# Designing a minibinder for ribosomal protein uL29

The target is uL29, a protein of the large ribosomal subunit, from an Acidobacteriota bacterium.

Target sequence: MISKATEVRKQSSEELVKRLMEIKESLFRMNFKKSMGDTGVVRQLRTEKKELARLKTILRARQLGIEE

Starting binder, 91 residues: SLEELERIAEESYEELMSILRKVAPKKVIKLIEAKAKKYGVLDFKVADLILDIALKMIENGKANVREGDRLIILLENYADALDEIEKILSS

The site is mostly helical and rich in positive charge, with target Arg43, Arg46, Lys49, Lys50, Arg54, Lys56 and Arg60 lying alongside Leu52, Ala53, Thr57 and Ala61. The binder faces it with helices 3 and 4 and the loop between them.

All structures are predictions, and each effect on binding is computed from them rather than measured. Every step changes the binder that is the running best and is compared with it.

## Step 1: I58L

Problem: What follows when Ile58, in binder helix 3, becomes its isomer leucine?

Solution: The change is predicted to destabilize the complex. Ile58 only grazes target Ala53, Lys56, Thr57 and Arg60, yet the leucine variant has no reliable placement. Such light contacts do not explain the loss.

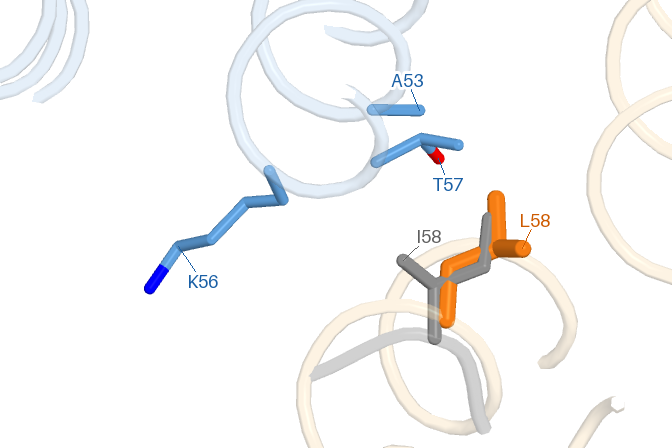
I58L laid onto the earlier pose near target Ala53, Lys56 and Thr57, with the old side chain gray, the new one orange and target residues blue. Each close-up shows one of several predicted models, with close polar atoms joined by dashes; the text follows the consensus of the predictions, so the two can differ.

## Step 2: G68S and I72F

Problem: How does binder helix 4 fare with serine at 68 and phenylalanine at 72?

Solution: The pair brings a predicted loss. Binder Gly68 skims target Thr57, and Ile72 rests against target Ala53 and Arg54. Both replacements add bulk, so crowding is plausible, but the variant's pose is uncertain and neither change is isolated.

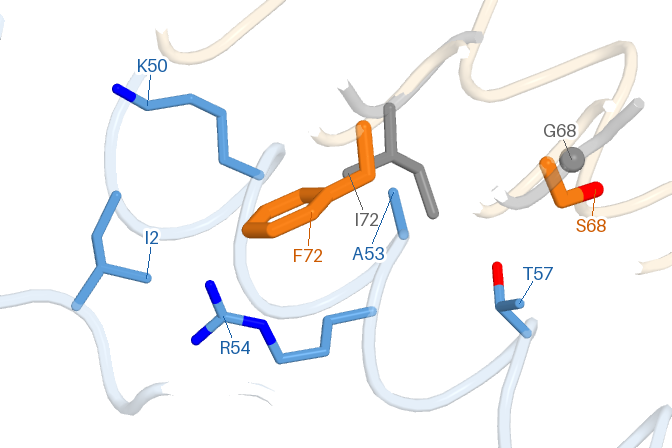
G68S and I72F beside target Ala53, Arg54 and Thr57.

## Step 3: V65M

Problem: Does methionine suit the place of Val65 in binder helix 4?

Solution: Destabilization is predicted. Valine nestles against target Arg60 and Ala61, while the methionine variant cannot be docked with confidence. A compact side chain may fit here better than a long, flexible one.

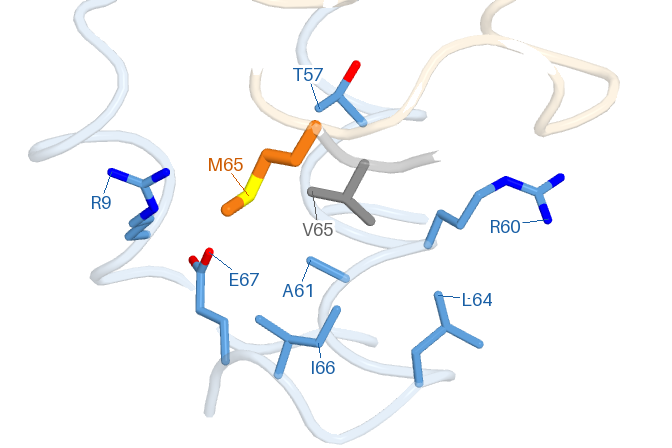
V65M among target Arg60, Ala61, Leu64 and Ile66.

## Step 4: L75R and D83M

Problem: What if binder helix 4 takes arginine at 75 and methionine at 83?

Solution: The result is a predicted loss, so the start remains the running best. Binder Leu75 brushes target Lys50, and Asp83 forms a salt bridge with target Arg43. No dependable pose emerges; placing a positive charge near lysine, removing the bridge, or both could be responsible.

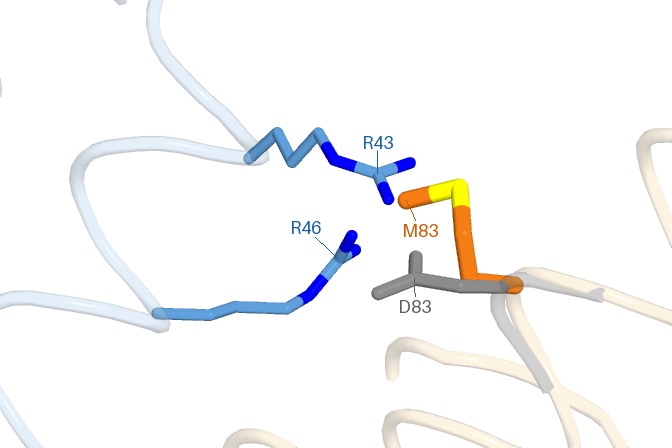
D83M overlaid on the earlier pose, with target Arg43 and Arg46.

## Step 5: G61E

Problem: What does glutamate do in place of Gly61 in the binder's loop?

Solution: It is predicted to stabilize the complex and joins the running best. Glycine hardly reaches target Arg60, whereas glutamate packs against it. The added surface probably helps, and the opposite charge may too, although no salt bridge is modelled.

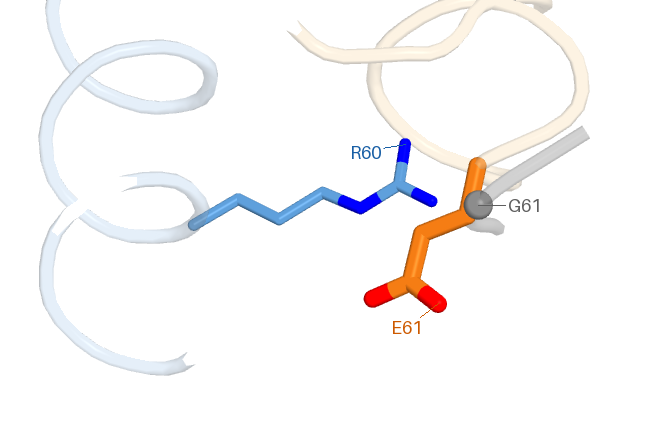
G61E next to target Arg60.

## Step 6: N64T and D69K

Problem: How does the binder respond to threonine at loop position 64 and lysine at 69 in helix 4?

Solution: A predicted gain carries both changes forward. Binder residue 64 stays in marginal contact with target Arg60. Position 69 trades a salt bridge with target Arg9 for a normally unfavorable meeting of like charges. The contacts do not explain the gain, and neither change can be credited alone.

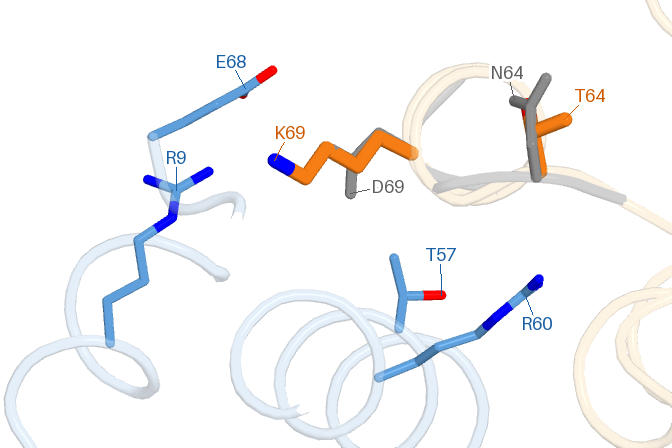
N64T and D69K with target Arg9, Thr57, Arg60 and Glu68.

## Step 7: D48Q and I58E

Problem: What comes of glutamine at 48 and glutamate at 58 in binder helix 3?

Solution: The predicted loss is large. Binder Asp48 lies against target Arg46 in a salt bridge, and Ile58 lightly meets target Ala53, Lys56 and Thr57. The variant finds no convincing pose, perhaps because glutamine lacks the charge for the bridge, or because glutamate is costly to shield from water.

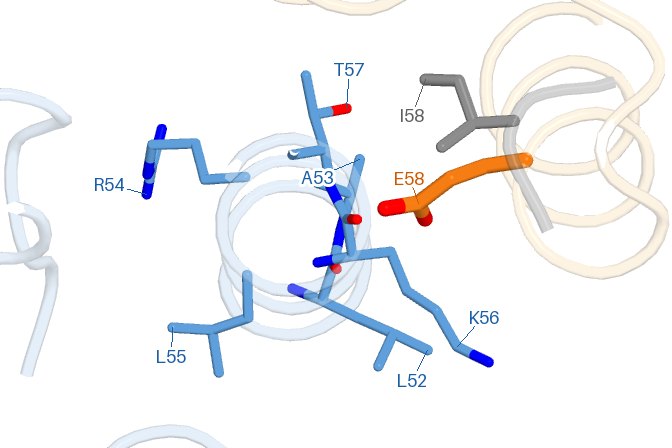
I58E superimposed on the earlier pose near target Ala53, Lys56 and Thr57.

## Step 8: E61F

Problem: How does phenylalanine compare with Glu61 in the binder's loop?

Solution: It is predicted to destabilize the complex, so Glu61 stays. Both side chains pack against target Arg60. Glutamate's advantage over glycine and phenylalanine alike suggests that charge or polarity matters as well as contact.

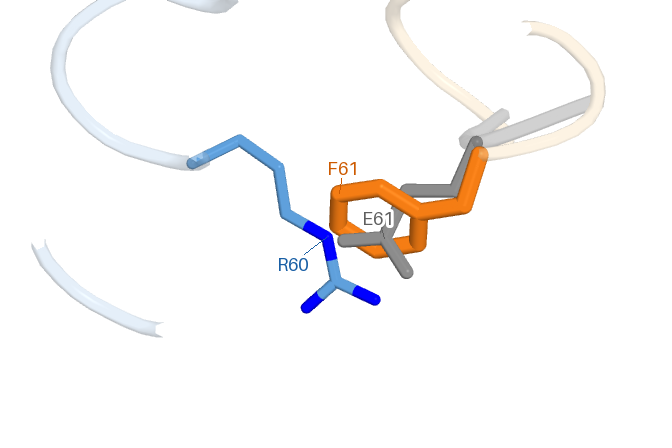
E61F alongside target Arg60.

## Step 9: V65H

Problem: What happens when histidine replaces Val65 in binder helix 4?

Solution: Strong destabilization is predicted. Valine now sits against target Arg60, Ala61 and Ile66, and histidine leaves the binder's placement unresolved. Together with V65M, this points to a patch that prefers a small nonpolar partner.

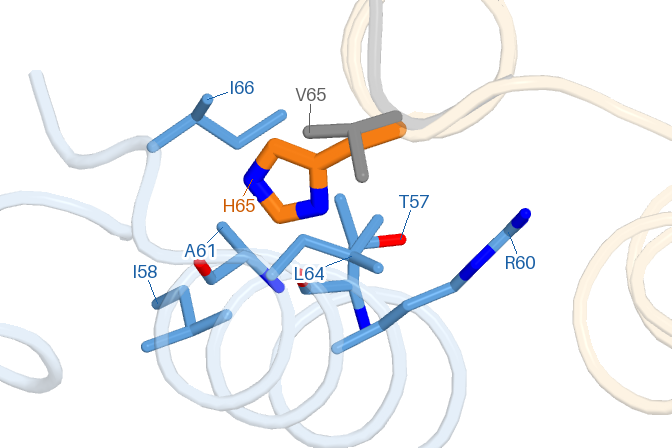
V65H set onto the earlier pose amid target Arg60, Ala61 and Ile66.

## Step 10: F44A

Problem: What is the effect of alanine in place of Phe44 in binder helix 3?

Solution: It causes a large predicted loss. The ring lies against target Arg46, which alanine scarcely reaches. Binder Ile72 gains packing with target Thr57, but this apparently cannot replace a broad aromatic surface against arginine.

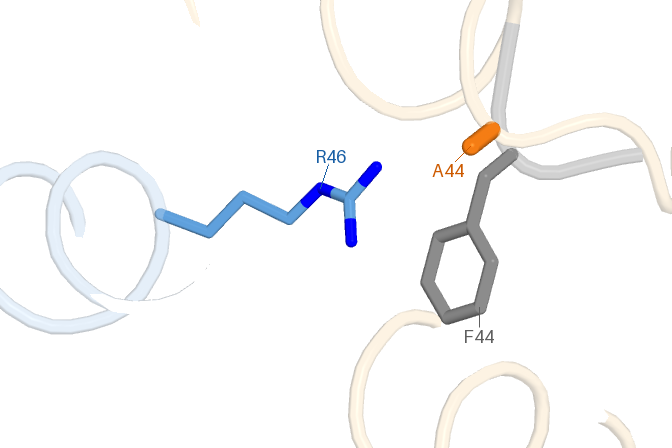
F44A facing target Arg46.

## Step 11: E59N

Problem: How does the design fare when Glu59 in binder helix 3 becomes asparagine?

Solution: The change is predicted to destabilize the complex greatly. Glu59 leans on target Lys56, and the variant yields no trustworthy arrangement. Shorter and neutral, asparagine probably gives up both reach and attraction to lysine.

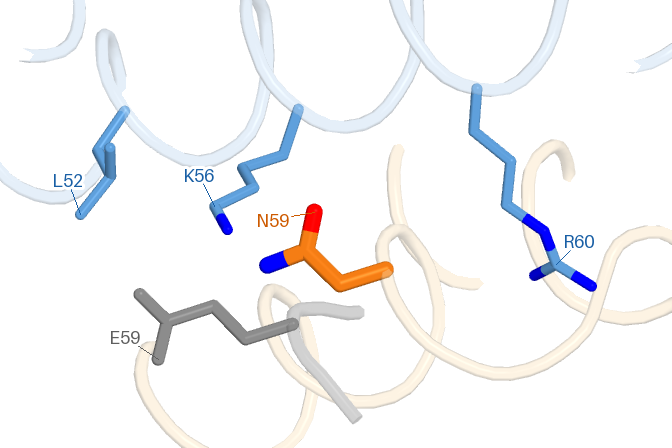
E59N mapped onto the earlier pose, with target Leu52, Lys56 and Arg60.

## Step 12: L51D and I58W

Problem: What do aspartate at 51 and tryptophan at 58 do in binder helix 3?

Solution: Together they give a heavy predicted loss. Binder Leu51 packs with target Arg46 and Lys49, whose long stems offer nonpolar surface, while Ile58 grazes target Ala53, Lys56 and Thr57. The new pose is unreliable, leaving lost packing and tryptophan's bulk as possible causes.

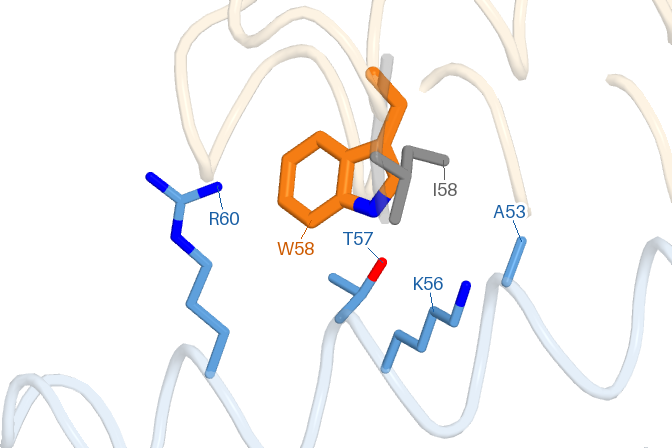
I58W near target Ala53, Lys56, Thr57 and Arg60.

## Step 13: D48E

Problem: What if Asp48 in binder helix 3 lengthens to glutamate?

Solution: A large predicted loss follows. Aspartate both packs and pairs its charge with target Arg46. Glutamate keeps that charge, yet the binder cannot be placed confidently, which suggests that side-chain length matters.

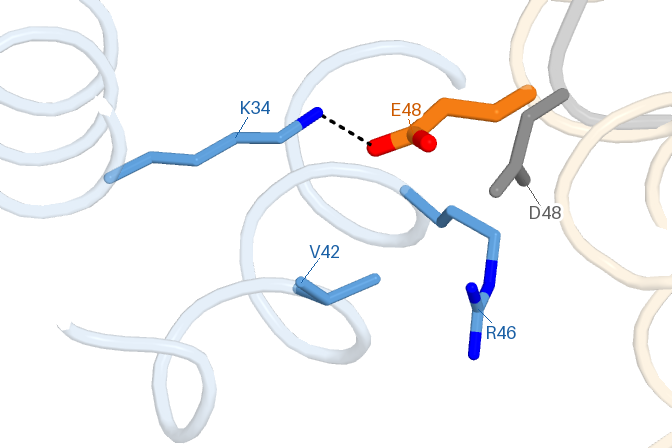
D48E with target Lys34, Val42 and Arg46.

## Step 14: A63G

Problem: Does glycine suit the place of Ala63 in the binder's loop?

Solution: It is predicted to destabilize the complex sharply. Ala63 makes a backbone hydrogen bond to target Arg60, and the variant's pose is uncertain. Glycine could form the same bond, so the cost may come from a more flexible loop.

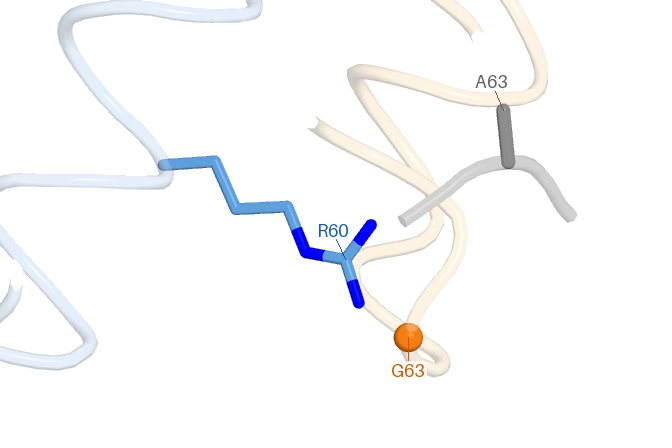
A63G laid over the earlier pose beside target Arg60.

## Step 15: L55M and D83E

Problem: How does the binder fare with methionine at 55 in helix 3 and glutamate at 83 in helix 4?

Solution: The pair produces a steep predicted loss. Methionine keeps leucine's packing with target Lys49 and Leu52 but loses Ala53, while glutamate preserves the bridge to target Arg43. The missing packing may matter, though the two changes cannot be separated.

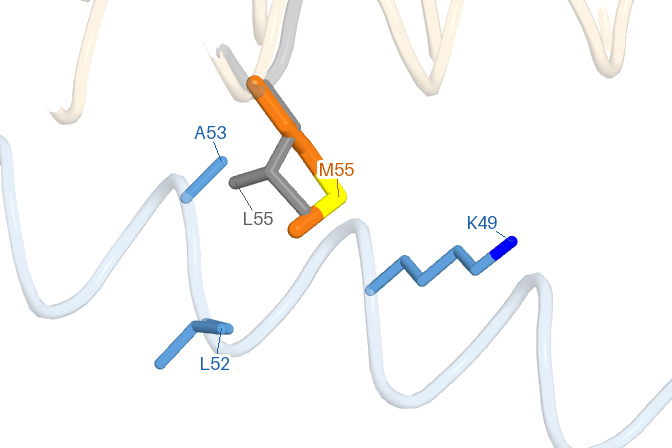
L55M against target Lys49, Leu52 and Ala53.

## Step 16: I72N

Problem: What follows when Ile72 in binder helix 4 becomes asparagine?

Solution: The change is predicted to stabilize the complex greatly and enters the running best. Asparagine retains packing with target Ala53 and Arg54 and adds a hydrogen bond to target Thr57. Elsewhere, binder Leu51 gains packing with target Lys50, and binder Glu59 and Glu76 gain salt bridges to target Lys24 and Lys50, respectively. Pairing the amide with threonine may help seat both helices.

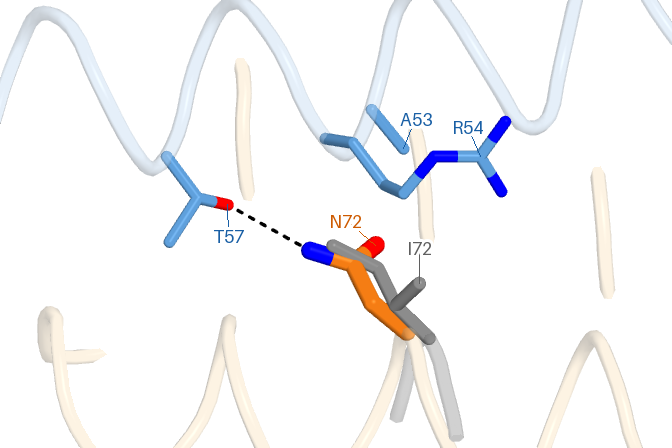
I72N beside target Ala53, Arg54 and Thr57.

## Step 17: D48E

Problem: With Asn72 now in the binder, how does glutamate fare at 48 in helix 3?

Solution: The predicted loss is again large, and Asp48 stays. Glutamate keeps the packing and salt bridge with target Arg46, while binder Asp80 and Asp83 gain bridges to target Lys50 and Arg46, respectively. These contacts leave the loss unexplained: extra salt bridges need not mean a better predicted complex.

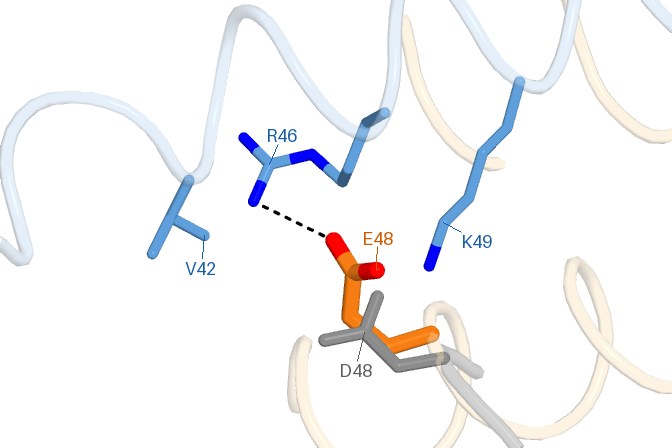
D48E near target Val42, Arg46 and Lys49.

## The overall best design

The design from step 16 ranks highest. It carries G61E, N64T, D69K and I72N, with a confidently modelled interface and a large predicted gain over the start.

Final sequence: SLEELERIAEESYEELMSILRKVAPKKVIKLIEAKAKKYGVLDFKVADLILDIALKMIENEKATVREGKRLNILLENYADALDEIEKILSS

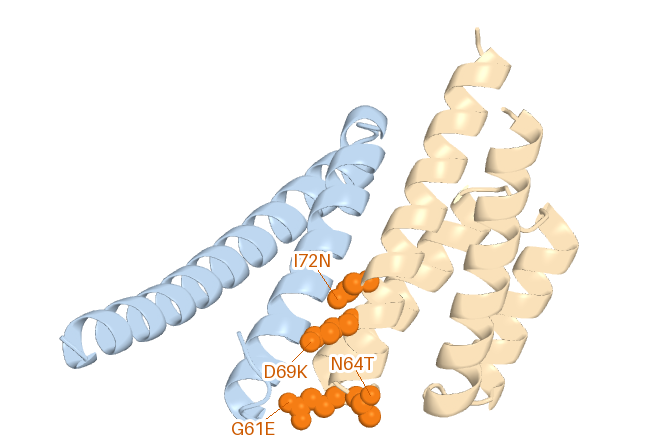
The whole final complex, with the target pale blue, the binder pale orange and side chains that differ from the start as orange spheres.

## What this target wants

The predictions favor acidic binder residues along the target's basic face: Asp48 at target Arg46, Asp52 at Lys49, Glu59 at Lys24 and Lys56, Glu61 at Arg60, Glu76 at Lys50 and Arg54, and Asp83 and Glu86 at Arg43.

For packing, they favor the binder's aromatic Phe44, aliphatic Leu51 and Leu55, and compact Val65. They also favor polar Asn72 for its hydrogen bond to target Thr57, and Ala63 in the binder's loop, where the backbone bonds to target Arg60.

The predictions argue against lengthening binder Asp48, shrinking Phe44, putting asparagine at 59, enlarging Val65 or placing glycine at 63. Binder Ile58 is also best kept, since every variant that replaces it is a predicted loss, although only leucine is tested alone.